# Editing a minibinder against a 2-hydroxyacid dehydrogenase family protein

An isoleucine on a loop of the target offers a binder both a greasy side chain to lean on and a backbone to hydrogen-bond with. The target is a D-isomer specific 2-hydroxyacid dehydrogenase family protein from Paracoccaceae, possibly a single domain of it. The binder has 79 residues in three helices, with helix 1 making most of the contacts. All structures and effects on binding here are a prediction model's presumably reasonable guesses, not measurements.

Target sequence: MTVLGLGELGSACAKMLAALNFRVTGWSRTPKSLPGIRCLSGEAGLSQALAEAEILVLLMPFTAETGNLLNADRIALMPAGAVVINPGRGPLIDDTALLAALDSGHLSNATLDVFRVEPLPADHPFWAHPGVTVTPHIAAETYPETAAVVVAENIRRAEAGEPLLYLVDRGRGY

Starting binder: HDFEAFLRLMALLMFAILIYLFRRGEDVDVQLEKFRKRFKKQFKEENGDDDDEDDIDRAARSVLYWLRDYMRRRRRRRQ

In silico complex, binder last:
């Protein structure tokens, strides 16, 4: 599995995943060294990290340089049937490219905790897309307006007989 | 504070990884229990304290609930 972004949380997650017996490749813009983890860096390192990413985790900050980092060309480097997990920042992913890859079956699932527009609009196609699991801010910082959107969507789902979205224990009360 | 953020992130990752393993035919109840036990052991060894075991167990129960909801939705989705 591949972790993009080896800041404080990214490095801690990579180390724990390695302790859970995953073969972890980490990537960062500049070289880093973490025990038990293959650390790659730079543009060539990104292409190599993506080529082996059966499970991809995005934990890098959003900057002018990381906007749409996961675009169509980079998704195409990933193994067929790979999954994407974004608990970091919404603009890291090109949403059009992501949806195209899920529709084609190149990616098998995306678990998205963050979005390009937050709160995620109630009519956004991610809520109902079969290849997308929406987990609004269970890992990321929760804003009151984002929590209200989750409650509103759960009301709609309950009235349609659909399963409710996930809530963390400390978020109970919605 | 930093522990809560880390634990929430790890819970999300475990959920998404278990979805991946489920789609590959793995028994997610067995895998979640393995992850829970290894996580507690590793966290205790690094921090020298087991005060956080209840929080870890609560997170694992949340992950199990999320997985069962996901599997239920997947079995019913045929459109």
């Amino acid at each position: 599995m591949t972790v993009l972004g080896l800041g404080e949380l990214g490095s801690a997650c990579a180390k724990m995943l390695a302790a859970l017996n995953f073969r972890v490749t980490g990537w960062s813009r500049t070289p880093k060294s973490l025990p038990g983890i293959r650390c790659l860096s730079g543009e060539a390192g990104l292409s190599q990290a993506l080529a082996e990413a059966e499970i991809l985790v995005l934990l890098m900050p959003f900057t002018a340089e990381t906007g749409n980092l996961l675009n169509a060309d980079r998704i195409a480097l990933m193994p067929a049937g790979a999954v994407v997990i974004n608990p970091g920042r919404g603009p890291l992913i090109d949403d059009t490219a992501l949806l195209a890859a899920l529709d084609s079956g190149h990616l098998s699932n995306a678990t998205l905790d963050v979005f390009r527009v937050e709160p995620l609009p109630a009519d956004h196609p991610f809520w109902a897309h079969p290849g997308v699991t929406v987990t609004p801010h269970i890992a990321a910082e929760t804003y009151p307006e984002t929590a209200a959107v989750v409650v509103a969507e759960n009301i709609r789902r309950a009235e349609a007989g659909e399963p409710l979205l996930y809530l963390v224990d400390r978020g109970r009360g919605y | 504070h930093d522990f809560e953020a880390f634990l929430r992130l790890m819970a999300l990752l475990m959920f998404a990884i278990l979805i991946y393993l489920f789609r590959r035919g793995e028994d997610v109840d067995v895998q979640l229990e393995k992850f829970r036990k290894r996580f507690k052991k590793q966290f205790k060894e690094e921090n020298g304290d087991d005060d956080d075991e209840d929080d870890i167990d609560r997170a694992a129960r949340s992950v199990l609930y999320w997985l069962r909801d996901y599997m239920r939705r997947r079995r019913r989705r045929r459109q």

Each round edits the best design so far and is compared with it.

## Round 1

L12R/L13M/Q42M changes binder L12, which lies against target P87, D113, T135, I138 and A139; L13, against target C13 and V57; and Q42, against target M16 and A19. The set is a large predicted loss for binding. No reliable pose emerges. A long, charged arginine may fit poorly at the enclosed position 12, though its effect is not isolated.

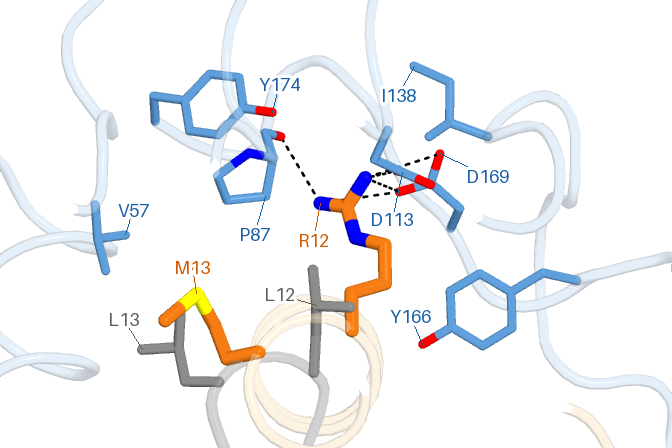
L12R and L13M near target V57, P87, D113 and I138, with old side chains gray, new ones orange and target residues blue. Only one of the repeated predictions is pictured each time, with dashes for its possible hydrogen bonds; a bond that most other predictions lack is treated as absent in the text.

## Round 2

In M10I/A16M/D69S, binder M10 starts against target C13, M16 and L17, A16 against target I85 and T111, and D69 only grazes target P163. It seems that the set is strongly unfavorable to predicted binding. The model cannot place the binder with confidence. Methionine may be too large where alanine already meets the target's strands.

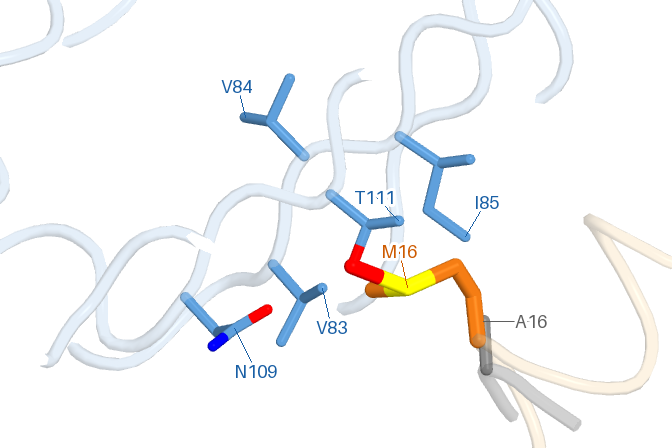
A16M with target V83, I85, N109 and T111.

## Round 3

L13I/W66Y alters binder L13, on target C13 and V57, and W66 in helix 3, on target I138 and Y166. Here is the call: predicted binding is down. The isoleucine keeps its partners and adds target L17, while the tyrosine holds only target I138. The smaller ring or the new branching near the helix backbone could be responsible.

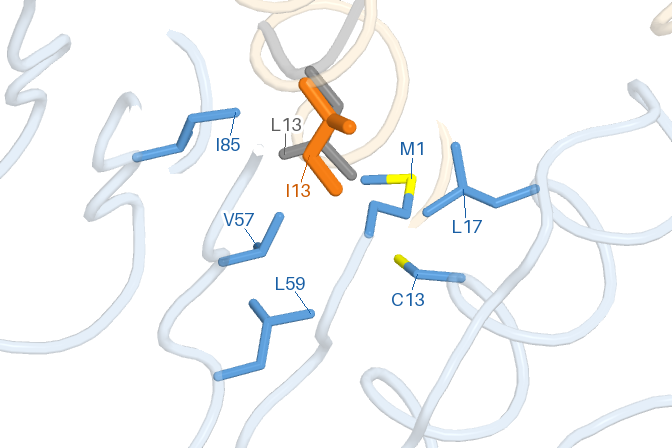
L13I with target C13, L17 and V57.

## Round 4

R8Y/W66F replaces binder R8, which packs against target I138 and hydrogen-bonds to its backbone, close to the like-charged target R170. W66 touches target I138 and Y166. The pair is a large loss for modelled binding. The tyrosine only brushes target I138 and the phenylalanine has no lasting contact, suggesting that the hold on this loop matters.

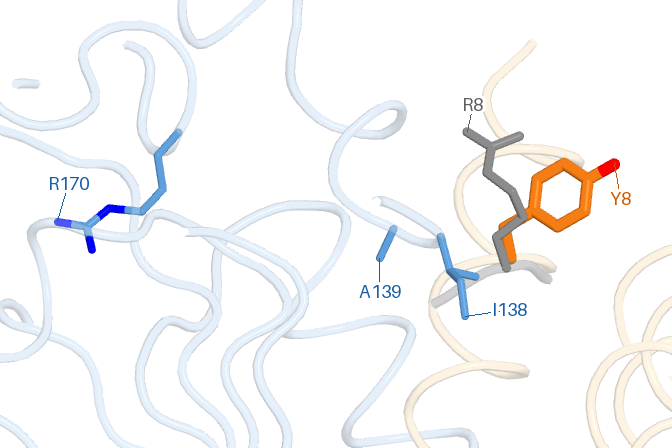
R8Y with target I138, A139 and R170.

## Round 5

L9A/Y20R/W66H edits binder L9, nestled among target L9, C13, L59, P87 and A139; Y20, on target I55 and V83; and W66, on target I138 and Y166. The combination seems highly unfavorable to computed binding. The pose shifts, with the alanine keeping only target P87 and the arginine only target I55. The histidine retains target I138 and hydrogen-bonds to target E141, and binder R8 forms a salt bridge with target D113. These polar gains apparently cannot replace the lost hydrophobic packing.

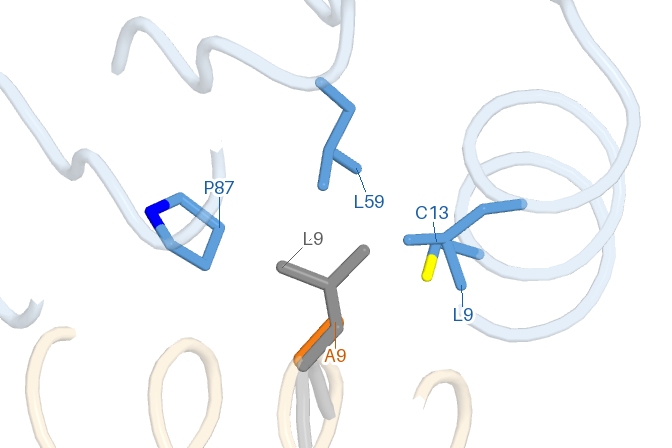
L9A with target L9, C13, L59 and P87, the old binder laid onto the new pose.

## Round 6

L12H/I17F/Q42L changes binder L12, in the hollow around target P87 and I138; I17, on target M1, F22 and I55; and Q42, on target M16 and A19. The call is that predicted binding is sharply down. The binder moves, and the three positions lose target I138, M1 and M16, respectively. The two new rings may be too bulky for helix 1 to sit as before.

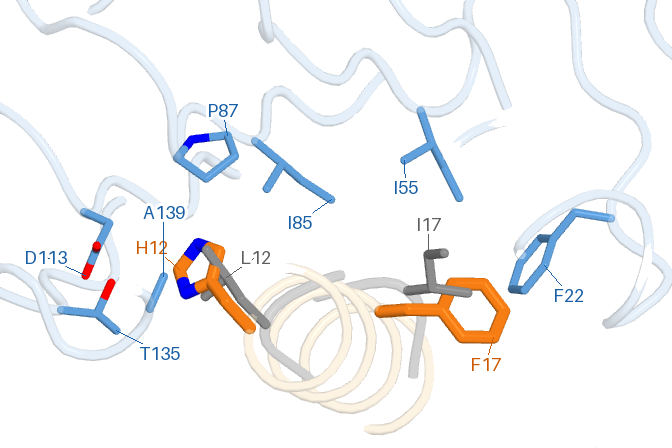
L12H and I17F with target F22, I55, P87 and D113.

## Round 7

L12V/A16G alters binder L12, beside target P87, D113, T135, I138 and A139, and A16, on target I85 and T111. The pair is a predicted gain for binding and is carried forward. The valine packs against target I138, and the glycine only skims the strands. Elsewhere, binder L13 reaches target P87, I19 reaches target N109 and Y20 reaches target E54. Smaller side chains plausibly let the helix settle closer, consistent with the losses when these positions grew in rounds 1, 2 and 6. Neither edit can be credited alone.

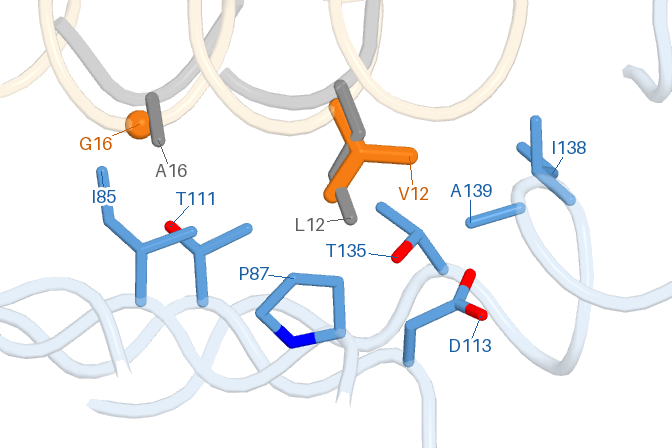
L12V and A16G with target I85, P87, T111 and I138.

## Round 8

In R24Y/R73H/R77G, binder R24 initially grazes target A80 and G81, R73 sits near the like-charged target R157, and R77 packs against target P130 and hydrogen-bonds to its backbone. It seems that the set, placed in the best design so far, is very unfavorable to predicted binding. The pose shifts and the tyrosine bonds to the backbone of target G81, but positions 73 and 77 lose touch. Losing the R77 anchor may outweigh any relief of charge repulsion.

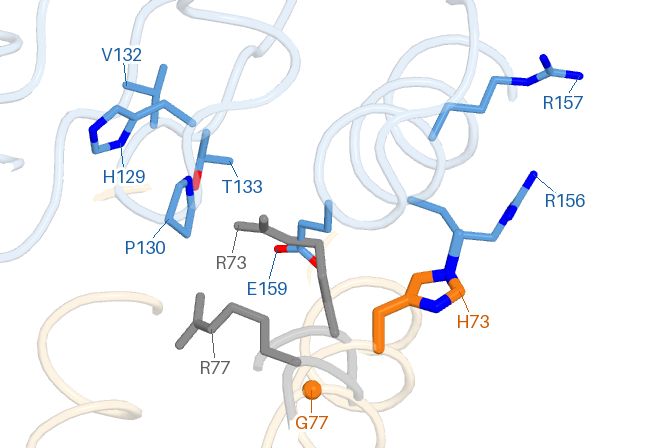
R73H and R77G with target P130, R156 and R157.

## Round 9

M10V/F35L/R73N edits binder M10, on target C13, M16 and L17; F35 in helix 2, on target F22; and R73, near target R157. Here is the call: modelled binding is far down. No dependable pose is found. As in round 2, a shorter, branched residue at position 10 may cover the target helix poorly, but both rounds include other edits.

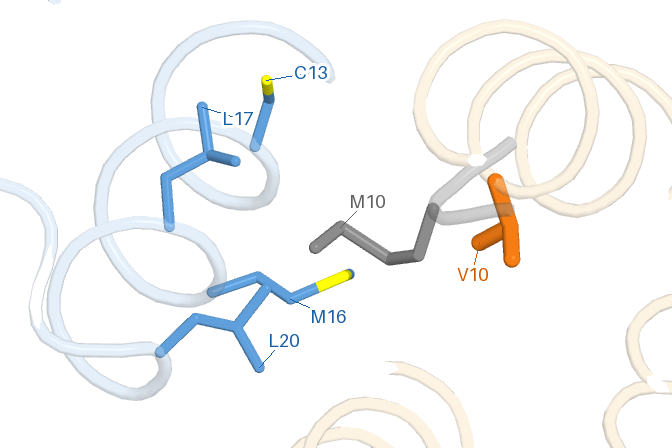
M10V with target C13, M16 and L17.

## Round 10

L7W/R8I/I17V changes binder L7, which has no stable target contact; R8, bonded to the backbone of target I138; and I17, on target M1, F22 and I55. The set is a large expected loss for binding. The binder's placement becomes uncertain. Isoleucine cannot supply arginine's side-chain hydrogen bond and valine offers less packing surface, so either could contribute.

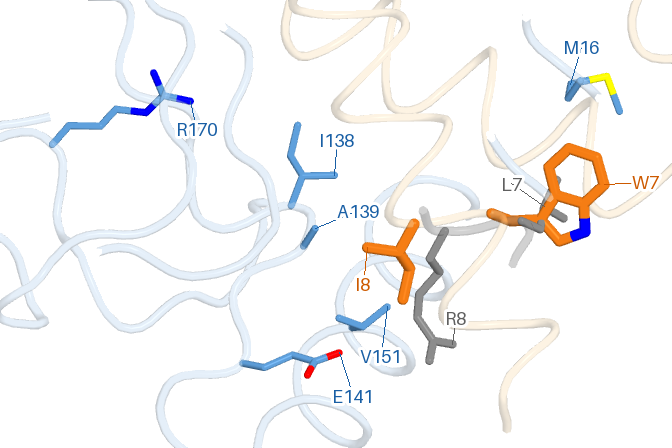
R8I and L7W with target M16, I138, A139 and R170.

## Round 11

R8M/L9W/Q42R replaces binder R8, at target I138; L9, among target L9, C13, L59, P87 and A139; and Q42, on target M16 and A19. The set seems unfavorable to predicted binding. The methionine touches target I138 without a hydrogen bond, the tryptophan loses target A139, and the arginine keeps the glutamine's partners. Binder Y20 also leaves target E54, and R38 leaves target N21, perhaps because the large ring props up helix 1.

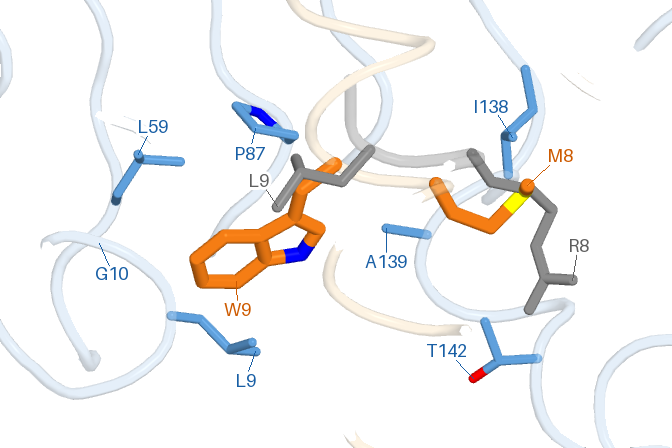
L9W and R8M with target L9, L59, P87 and I138.

## Round 12

In R38E/Y65F/R72K, binder R38 starts against target L20 and N21, hydrogen-bonded to the L20 backbone. Y65 touches target Y166, and R72 has no persistent partner. The call is that computed binding is sharply down. The glutamate touches target A19 and L20 without that bond, and positions 65 and 72 make no steady contact. Arginine probably suits the end of this target helix, where backbone carbonyls favor a positive hydrogen-bond donor.

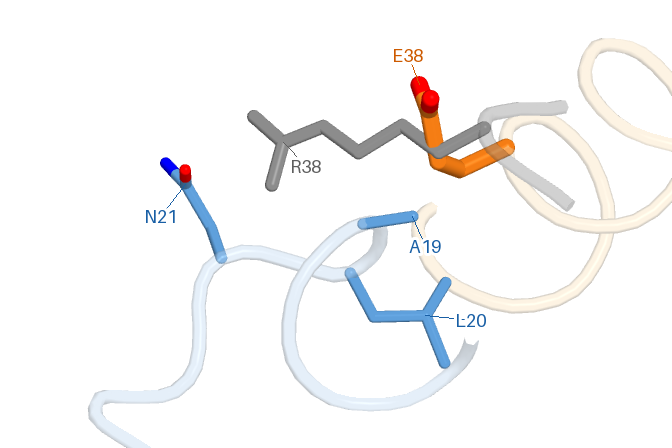
R38E with target A19, L20 and N21.

## Round 13

I19V/R38T alters binder I19, on target N109 and T133, and R38, at target L20 and N21. The pair is a large predicted loss for binding. The valine loses target T133, and the threonine keeps only its packing against target L20, which binder F35 now also touches. The backbone hydrogen bond disappears as in round 12, here probably because threonine is too short.

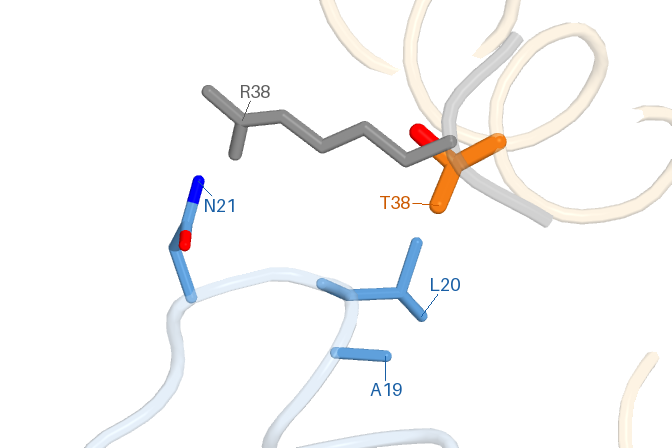
R38T with target A19, L20 and N21.

## Round 14

E4K/F39E changes binder E4, which makes no regular target contact, and F39, which rests on target M16. It seems that the pair is strongly unfavorable to modelled binding. No trustworthy pose results. Putting a carboxylate against a hydrophobic methionine is a plausible cause, although the charge reversal at position 4 is not excluded.

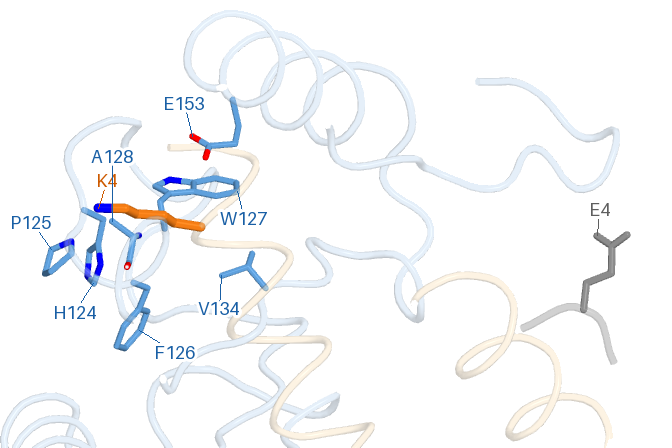
E4K with target H124, W127 and E153, the variant laid onto the earlier design's pose.

## Round 15

R8V/R73K edits binder R8, hydrogen-bonded to the backbone of target I138, and R73, near target R157. Here is the call: predicted binding is down. The valine packs against target I138, A139 and T142 but makes no hydrogen bond, and the lysine has no steady partner. Wider packing apparently does not make up for what the arginines provide.

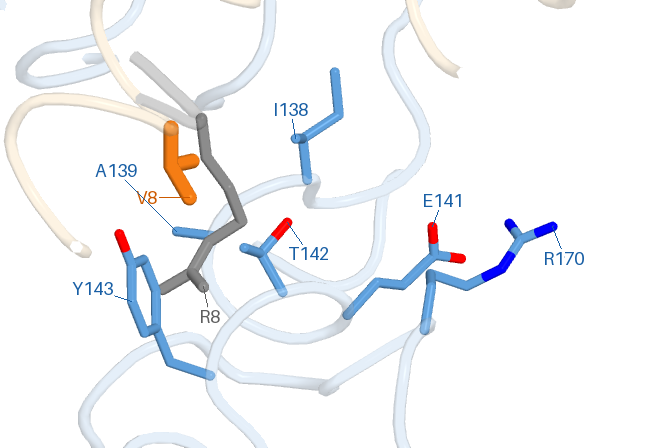
R8V with target I138, A139 and T142.

## Round 16

H1S/D2M/S62T changes binder H1 and D2 at the N-terminus and S62 in helix 3, none in steady contact with the target. The set is a predicted gain for binding and is carried forward. The new residues also stay clear of the target, so contacts do not explain the result. An effect on the binder's own fold is possible.

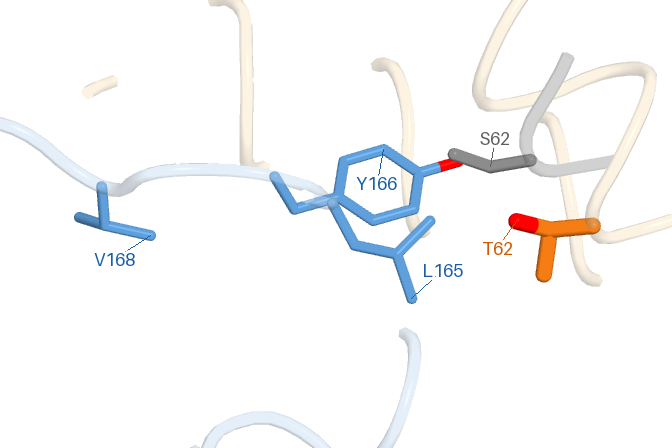
S62T with target L165, Y166 and V168.

## Round 17

E4M/L9A/I19Q replaces binder E4, which has no stable partner; L9, in the pocket around target L59; and I19, on target N109 and T133. The set seems unfavorable to computed binding. In a shifted pose, the new methionine remains free, the alanine keeps only target L9 and P87, and the glutamine hydrogen-bonds to target T111 and T133. Binder V12 loses target I138 and A139. As in round 5, an underfilled pocket may be to blame.

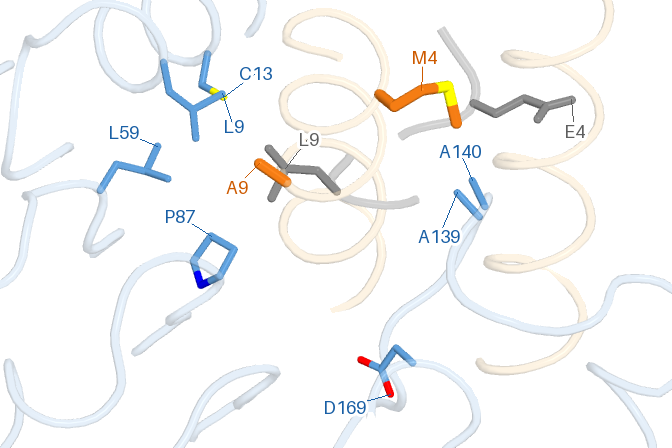
L9A and E4M with target L9, C13, L59 and P87.

## Round 18

In A5R/I19Q/W66Y, binder A5 begins without a steady contact, I19 lies on target N109 and T133, and W66 on target I138. The call is that predicted binding is far down. The arginine touches target L9 and the glutamine again bonds to target T111 and T133, but the tyrosine loses contact. The pose shifts, parting binder Y20, R23 and R77 from target E54, S108 and P130. The new bonds may come at the expense of the overall fit.

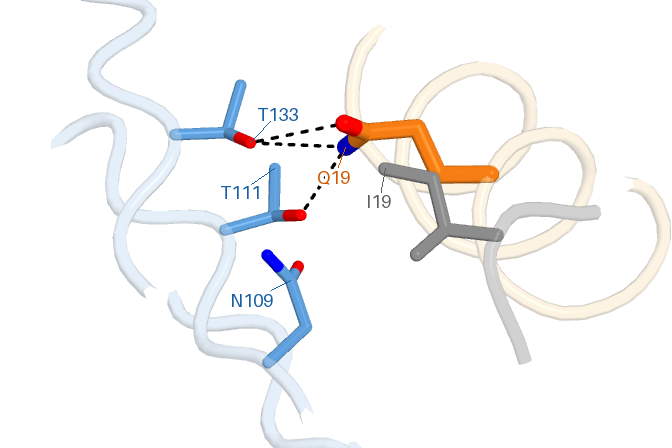
I19Q with target N109, T111 and T133.

## What the target wants

The best design overall comes from round 16 and carries H1S/D2M/L12V/A16G/S62T. It is predicted to bind better than the start, with a confidently modelled interface.

Final binder: SMFEAFLRLMAVLMFGILIYLFRRGEDVDVQLEKFRKRFKKQFKEENGDDDDEDDIDRAARTVLYWLRDYMRRRRRRRQ

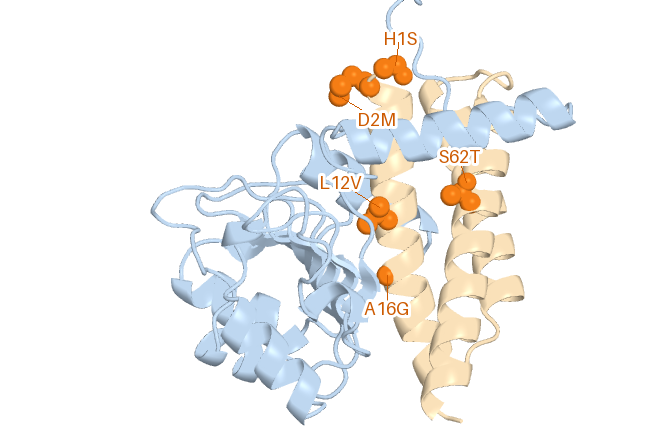
The final complex, with the target pale blue, the binder pale orange and side chains that differ from the start as orange spheres.

Every round combines edits, so preferences at single positions are inferences. The predictions favor a closely seated, hydrophobic helix 1. Binder L9 fills the pocket around target L59, while F6, M10 and L13 cover the helix bearing target C13, and I17 meets target F22 and I55. Positions 12 and 16 appear to need small residues, here valine and glycine. Isoleucine at 19 and tyrosine at 20 suit the neighboring strands, and Y20 also hydrogen-bonds to target E54.

Around this core, the predictions favor aromatic binder residues F35, F39 and W66 against target F22, M16 and I138. They also favor arginines: binder R38 and R77 bond to the backbones of target L20 and P130, and R8 packs against target I138, although its earlier hydrogen bond is absent from the final model.

The predictions argue against bulk at binder positions 12 and 16, a much smaller or larger residue at 9, negative charge at 38 or 39, and trading hydrophobic packing for new polar bonds.